# A nanobody against a DUF4258 protein

A binder at this site must satisfy charged groups and cover greasy ones at once. The target, a DUF4258 domain-containing protein from Bacteroidota, presents arginines and polar side chains alongside aromatic rings, across helices, strands and loops. Every structure and binding outcome here is computed, not measured.

Target sequence: MNFEFSKHAIDQIEHRFISKEMVLSVVLHPDSIVDQDETTRIYSKLVDEDSKFYLYRVFVNYLKDPLVIITAYRTSKIKRYGY

Starting nanobody: QVQLAETGGGLVQPGGARTLSCAASESIISDFFMGWYRQAPGKPRELVAEIFTDDITYYGDSLKGRFTISRDNAANTVNLQMNNLAPEDTALYYCNAIDFEAAGLDEYWGQGTQVTVSS

Modelled complex:
């Protein structure tokens, strides 16, 4: 399964201090995958960072080939998403 | 439909300070990803600052330490404190809001407020 980063996604994850390697780990080994709409899928993974849990959420256009990573972020508000 | 309105722009002396404010038409500031972007003439729009729903903040590389983004849930605003302004900071500053929970990643932009730093 091949994933590609949009130029916008690269800039966003850099500014958010999220590595491409982390994003790929989320999309390859997610804890959950949810359809946001008819073009976008959200890959989520709970990650322990320095004794604190963050939920990584990666947004993917799954109608593209290769699949396109649109953006990603992480949040400590993990209970909002059922974790 | 969310509407964003920026205020606080104007003419500033070099080394001066200014606070920009972004008011939302709905009580969404705590639930949306909020940010400030700027565009100088002939340049692409660039990230200035963003604040996430868990109040984690990120800044454009050249702006760290001089600019501070904050959320005021009581006023329903997101503010940008800008310090030590220089002519290079002259730009149209835009407020941005993103609802990552909505289908289509709903994104909203204000019309912008001009900040001009005299040379």
């Amino acid at each position: 399964m091949n994933f590609e980063f949009s130029k916008h996604a690269i800039d966003q994850i850099e500014h958010r201090f999220i590595s491409k390697e982390m994003v790929l780990s989320v999309v390859l080994h997610p804890d959950s995958i949810v359809d946001q709409d008819e073009t976008t899928r959200i890959y989520s993974k709970l990650v322990d960072e320095d004794s604190k849990f963050y939920l990584y959420r990666v947004f993917v256009n799954y109608l593209k080939d290769p699949l396109v990573i649109i953006t990603a972020y992480r949040t400590s508000k993990i209970k909002r998403y059922g974790y | 439909q969310v509407q964003l309105a920026e205020t606080g722009g104007g003419l500033v002396q070099p080394g001066g300070a200014r606070t920009l404010s972004c008011a939302a038409s709905e009580s969404i500031i705590s639930d949306f990803f909020m940010g400030w972007y700027r565009q100088a003439p002939g340049k692409p729009r660039e990230l200035v600052a963003e604040i996430f729903t868990d109040d984690i903040t990120y800044y454009g590389d050249s702006l760290k330490g001089r600019f501070t983004i904050s959320r005021d849930n009581a006023a329903n605003t997101v503010n940008l404190q800008m310090n030590n302004l220089a002519p290079e900071d002259t730009a149209l500053y835009y407020c941005n809001a993103i609802d990552f929970e909505a289908a289509g990643l709903d994104e909203y932009w204000g019309q912008g407020t001009q900040v001009t730093v005299s040379s």

Numbering is sequential along each chain, not by an antibody scheme. Each step mutates the baseline, the best nanobody so far.

## CDR3 and its CDR2 neighbors

Problem 1. Rate Phe100 to Leu with Ala102 to Thr: helps, hurts, or neutral?

Solution. It is predicted to hurt. In the baseline, both CDR3 residues hydrogen-bond through their backbones to target Gln36, and Phe100 lies against target Phe59 and Tyr73. Leucine may cover these rings poorly, but the variant has no reliable pose, and either mutation could be responsible.

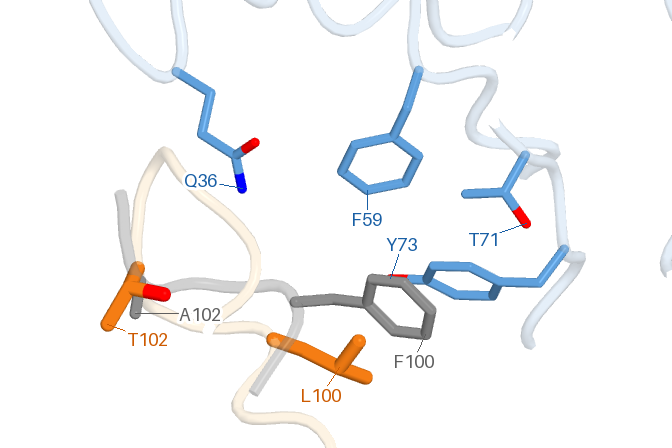
Phe100 to Leu and Ala102 to Thr are overlaid on the baseline pose near target Gln36, Phe59 and Tyr73, with old side chains gray, new ones orange and target residues blue. Each close-up shows one of several predicted models, with close polar atoms joined by dashes; a bond that most other predictions lack is treated as absent in the text.

Problem 2. Does Glu50 to Ser with Leu105 to Glu tighten the hold on the target?

Solution. Seemingly not; the predicted grip loosens. Serine cannot keep the salt bridge from CDR2's Glu50 to target Arg16, and glutamate puts charge where CDR3's Leu105 meets target Gln36 and Phe59. Either could cost, and the placement becomes uncertain.

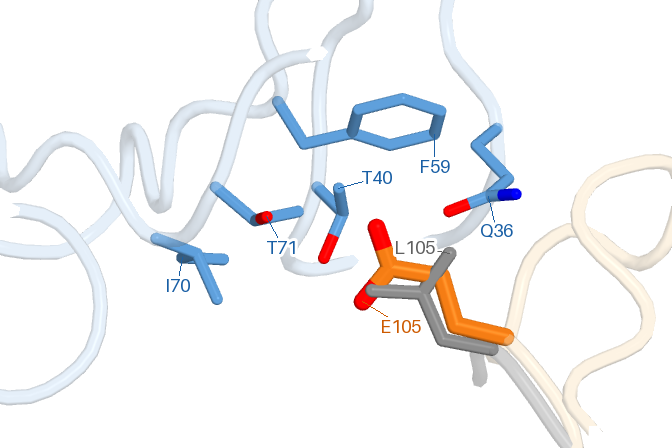
Leu105 to Glu is overlaid on the baseline pose near target Gln36, Phe59 and Ile70.

Problem 3. Which binds more tightly, the baseline or the variant with Phe100 to Trp and Ala102 to Thr?

Solution. The baseline, by prediction. Tryptophan stays aromatic but may be too bulky beside target Phe59 and Tyr73. No dependable pose shows this, and Thr102, shared with step 1, could explain both results.

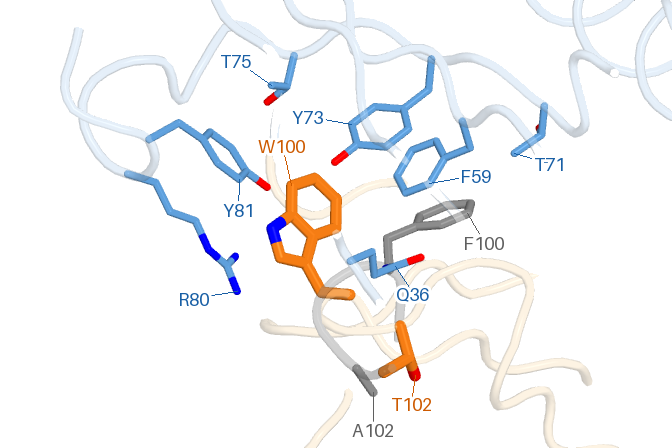
Phe100 to Trp and Ala102 to Thr are overlaid on the baseline pose near target Gln36, Phe59 and Tyr73.

Problem 4. Does Glu101 to Tyr with Leu105 to Trp make the binder stickier?

Solution. No, it is modelled as less sticky. CDR3's Glu101 forms a salt bridge with target Arg57 and touches and hydrogen-bonds to target Tyr81. Tyrosine removes that charge, while tryptophan may crowd target Gln36 and Phe59. The new contacts are unresolved.

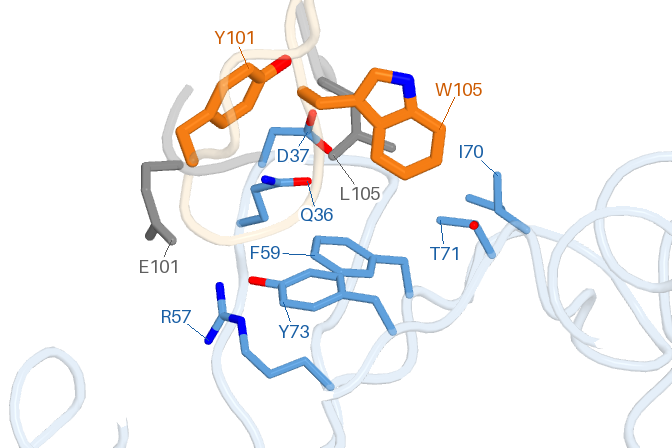
Glu101 to Tyr and Leu105 to Trp are overlaid on the baseline pose near target Gln36, Arg57 and Phe59.

Problem 5. Is Glu50 to Lys with Gly104 to Asp a gain in affinity?

Solution. No, predicted affinity falls. Lysine reverses the charge facing target Arg16. Aspartate adds an acid where Gly104's backbone hydrogen-bonds to target Asp37. Repulsion is plausible at both places, though no trustworthy pose confirms it.

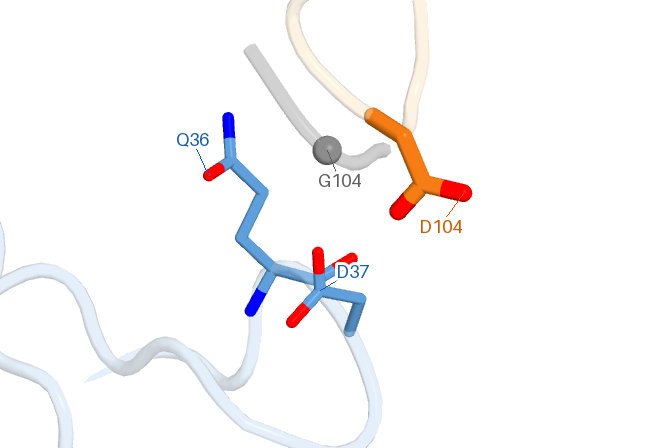
Gly104 to Asp is overlaid on the baseline pose beside target Gln36 and Asp37.

Problem 6. Rate Thr53 to Trp with Phe100 to Pro: helps, hurts, or neutral?

Solution. The prediction is that it hurts. CDR2's Thr53 bonds through its backbone to target Lys77, which bulky tryptophan might disturb. Proline removes the aromatic ring at 100 and constrains the backbone that bonds to target Gln36. With the binding geometry uncertain, neither can be singled out.

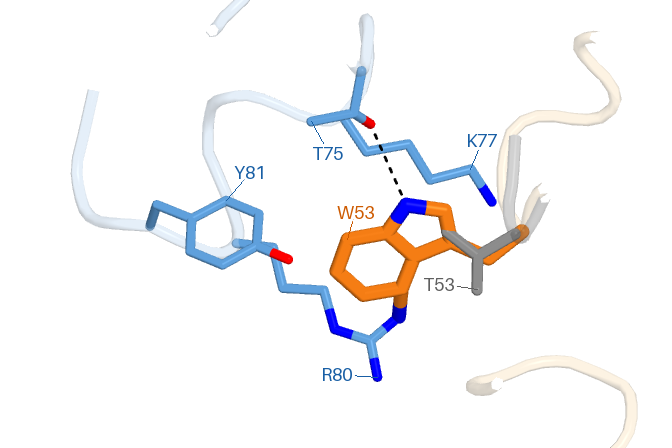
Thr53 to Trp is shown near target Thr75, Lys77, Arg80 and Tyr81.

Problem 7. Does Leu105 to Ile tighten the hold?

Solution. Seemingly not; the computed grip loosens, and no clear pose emerges. Isoleucine is equally large and greasy but branches nearer the backbone. That shape may suit the loop, or the surface of target Gln36 and Phe59, less well.

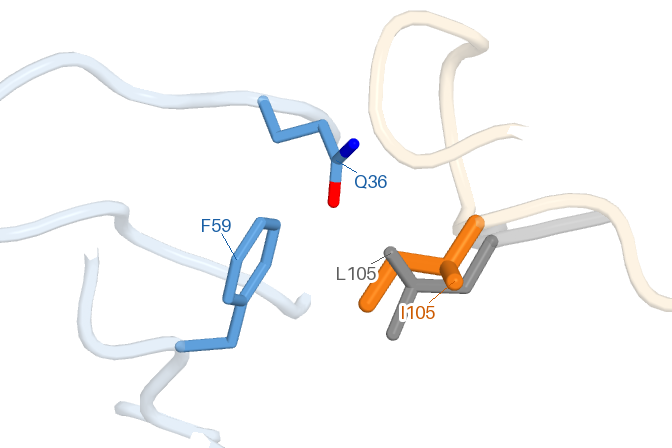
Leu105 to Ile is shown beside target Gln36 and Phe59.

## Around target Arg16 and Tyr73

Problem 8. Which binds more tightly, the baseline or the variant with Phe33 to Tyr and Phe52 to Ile?

Solution. The baseline is expected to. CDR1's Phe33 rests against target Tyr73, and CDR2's Phe52 against target Arg16 and Tyr73. The mutations add a hydroxyl to one ring and replace the other with a branched chain, leaving the variant without a convincing placement.

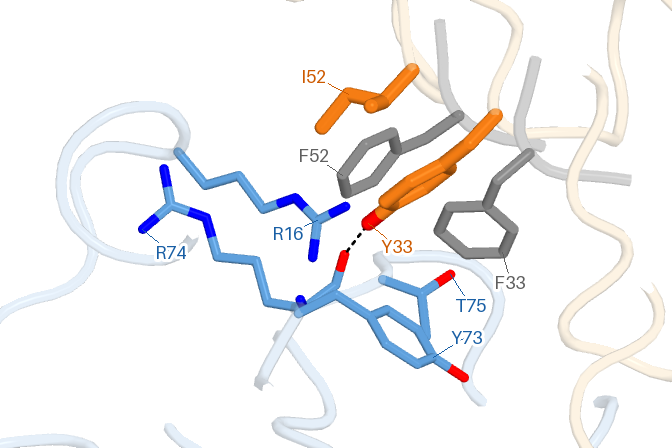
Phe33 to Tyr and Phe52 to Ile are shown near target Arg16 and Tyr73.

Problem 9. Does Phe33 to Tyr alone make the binder stickier?

Solution. Yes, it is predicted to be stickier and becomes the baseline. The ring gives up target Tyr73 and only grazes target Arg16, so contacts do not explain the gain. The result does implicate Ile52 in step 8.

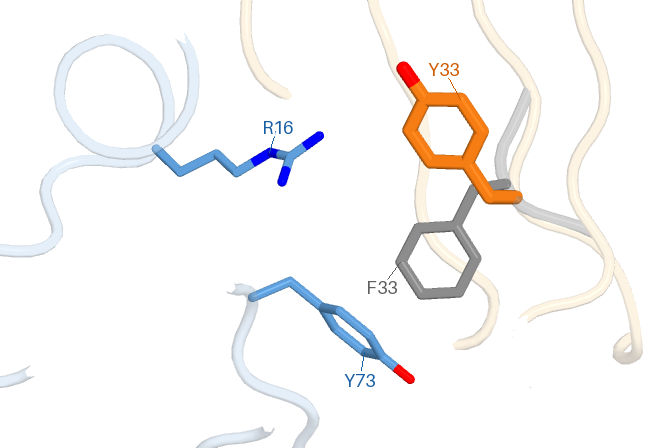
Phe33 to Tyr is shown beside target Arg16 and Tyr73.

Problem 10. Is Phe52 to Gly with Gly104 to Pro a gain in affinity?

Solution. Yes, predicted affinity improves, and both mutations carry forward. Gly52 makes no lasting target contact, but Tyr33 now meets target Arg16 and Tyr73, Phe52's former partners, and hydrogen-bonds to that arginine. Pro104 merely brushes target Asp37, losing the backbone bond, and Leu105 leaves target Phe59.

Glycine may make room for Tyr33 where isoleucine would not, and proline may stiffen CDR3. Their contributions cannot be separated.

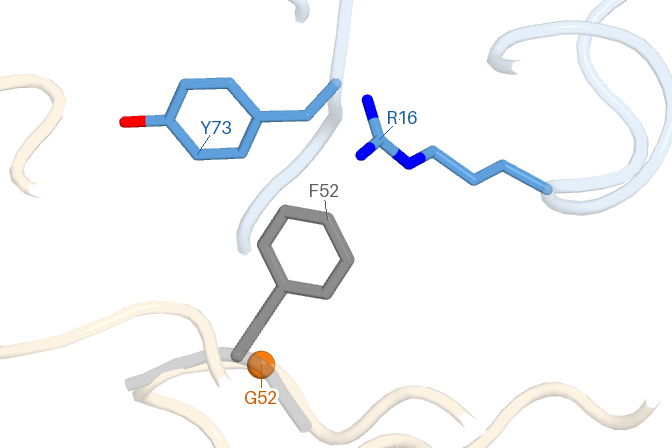
Phe52 to Gly is shown near target Arg16 and Tyr73.

Problem 11. Rate Phe100 to Tyr with Glu101 to Arg: helps, hurts, or neutral?

Solution. It is predicted to hurt badly. Tyr100 keeps phenylalanine's contacts, adds hydrogen bonds to target Arg16 and Thr71, and lies against that threonine. Arg101, however, loses target Arg57 and Tyr81 and brings positive charge near target Arg80. The charge reversal is the likelier cause, though it is not tested alone.

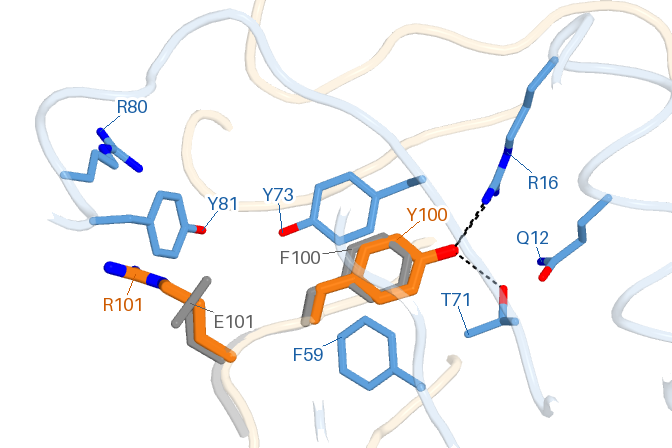
Phe100 to Tyr and Glu101 to Arg are shown among target Arg16, Thr71, Arg80 and Tyr81.

Problem 12. Does Tyr33 to Val tighten the hold?

Solution. Seemingly not; the predicted grip stays similar, so Tyr33 remains. Valine loses the hydrogen bond to target Arg16 and the ring's contact with target Arg16 and Tyr73. These appear dispensable, which weakens the idea that they drive step 10's gain.

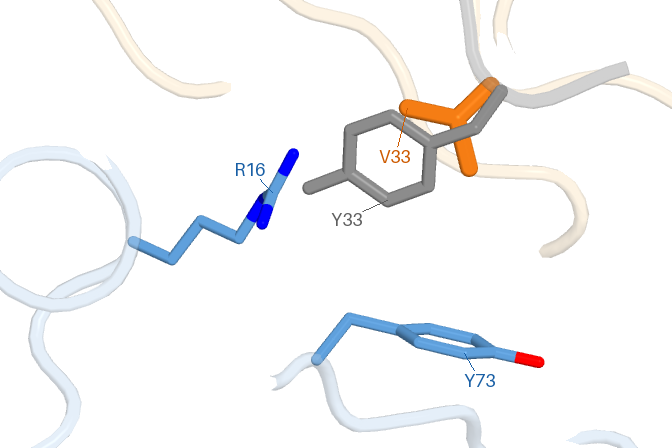
Tyr33 to Val is shown near target Arg16 and Tyr73.

Problem 13. Which binds more tightly, the baseline or the variant with Tyr33 to Phe and Ala102 to Arg?

Solution. The variant, by prediction, and it becomes the baseline. Phe33 still touches target Arg16 and Tyr73, without the hydrogen bond. Arg102 only skims target Gln36, where alanine has a backbone bond.

Elsewhere, binder Ala103 meets target Asp37, Leu105 regains target Phe59, and Glu107 hydrogen-bonds to target His8, while binder Ile56 leaves target Tyr54. A resettled CDR3 may explain the gain, but neither mutation earns sole credit.

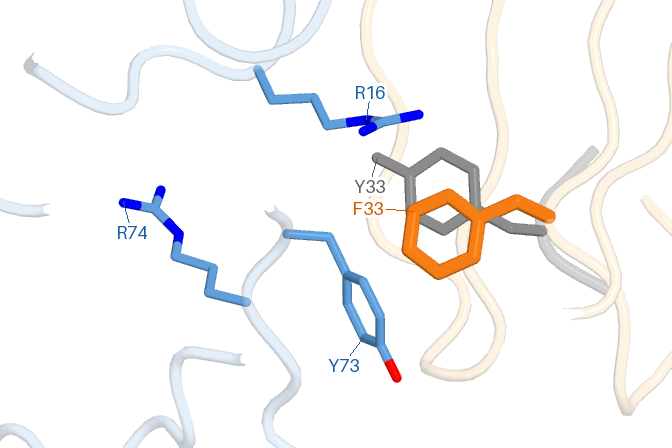
Tyr33 to Phe is shown near target Arg16, Tyr73 and Arg74.

## Contacts with the target's helices and strands

Problem 14. Does Tyr58 to Gln make the binder stickier?

Solution. No, it is computed to be less sticky, and Tyr58 stays. This CDR2 position touches target Arg16 and Phe17 with either side chain. However, Phe33 loses target Arg16, and Glu50 loses its contact and hydrogen bond with target His15. A new bond from Glu107 to target Gln12 evidently does not compensate. The tyrosine ring may help seat its neighbors.

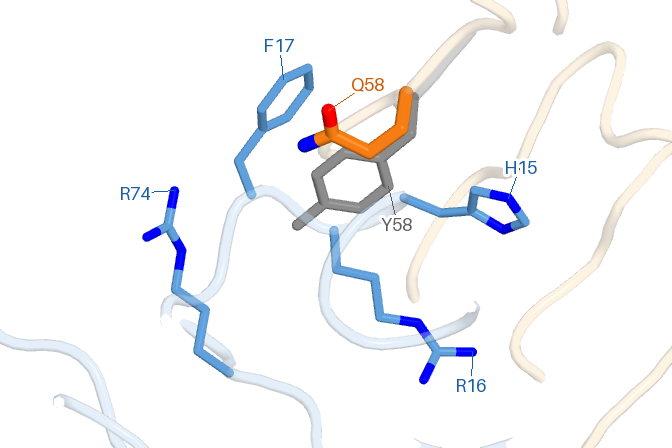
Tyr58 to Gln is shown near target His15, Arg16 and Phe17.

Problem 15. Is Asp31 to Phe a gain in affinity?

Solution. No, predicted affinity is about unchanged, and Asp31 stays. This CDR1 position loses its salt bridge to target Arg80, and phenylalanine finds no stable partner. Phe100 gains contact with target Thr71, which may offset the loss, or the bridge may simply contribute little.

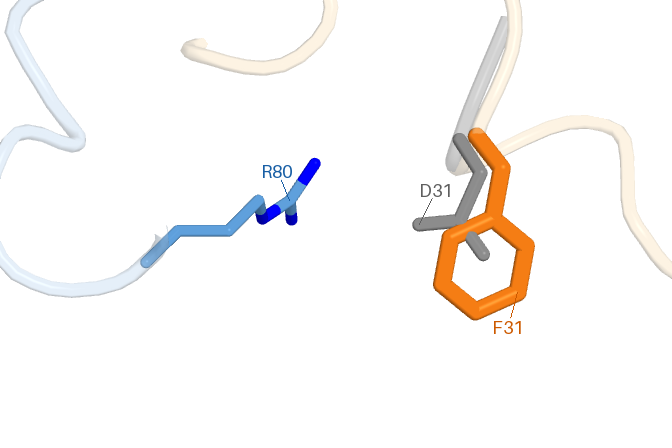
Asp31 to Phe is shown near target Arg80.

Problem 16. Rate Phe100 to Leu with Arg102 to Ala: helps, hurts, or neutral?

Solution. It is predicted to hurt badly, with no credible pose. Leucine removes the ring against target Phe59 and Tyr73, while alanine replaces an arginine that hardly reaches target Gln36. Earlier baselines tolerate Ala102, so suspicion falls mainly on Leu100, although the reversion may also cost.

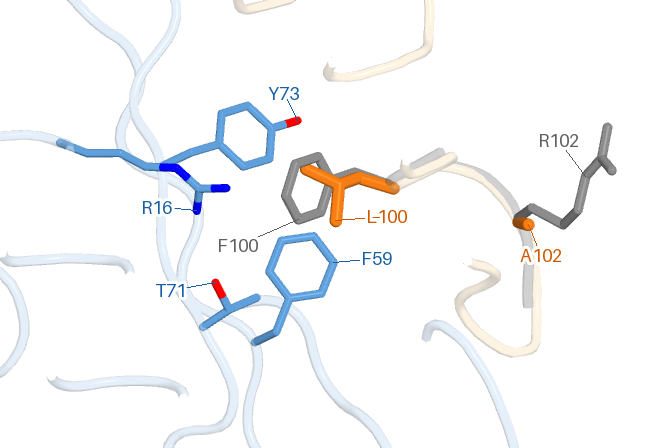
Phe100 to Leu and Arg102 to Ala are shown near target Phe59, Thr71 and Tyr73.

## What the target wants

The best design comes from step 13 and carries Phe52 to Gly, Ala102 to Arg and Gly104 to Pro. It is predicted to bind far better than the start, with a confidently modelled interface.

Final nanobody: QVQLAETGGGLVQPGGARTLSCAASESIISDFFMGWYRQAPGKPRELVAEIGTDDITYYGDSLKGRFTISRDNAANTVNLQMNNLAPEDTALYYCNAIDFERAPLDEYWGQGTQVTVSS

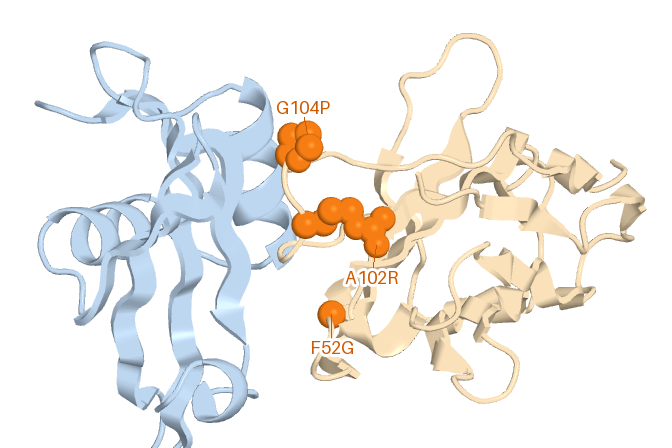
The final complex shows the target in pale blue and the binder in pale orange, with side chains that differ from the start as orange spheres.

In CDR3, the predictions favor phenylalanine at 100 against target Phe59 and Tyr73, an acid at 101 for target Arg57 and Tyr81, and leucine at 105 beside target Phe59. In CDR2, they favor an acid at 50 for target Arg16 and His15, and tyrosine at 58 against target Arg16 and Phe17. Support for 58 and 105 comes from single mutations, and for the others only from pairs.

Binder Thr53 and Asp54 hold the target loop at Ser76 and Lys77, and framework Leu47 touches target His15. Gly52 with Pro104, and Arg102 with Phe33, are favored as combinations, while positions 31 and 33 tolerate some change.

The predictions argue against positive charge at 50 or 101, isoleucine at 52 or 105, glutamine at 58, and giving up Phe100. Extra hydrogen bonds alone do not guarantee a better predicted binder.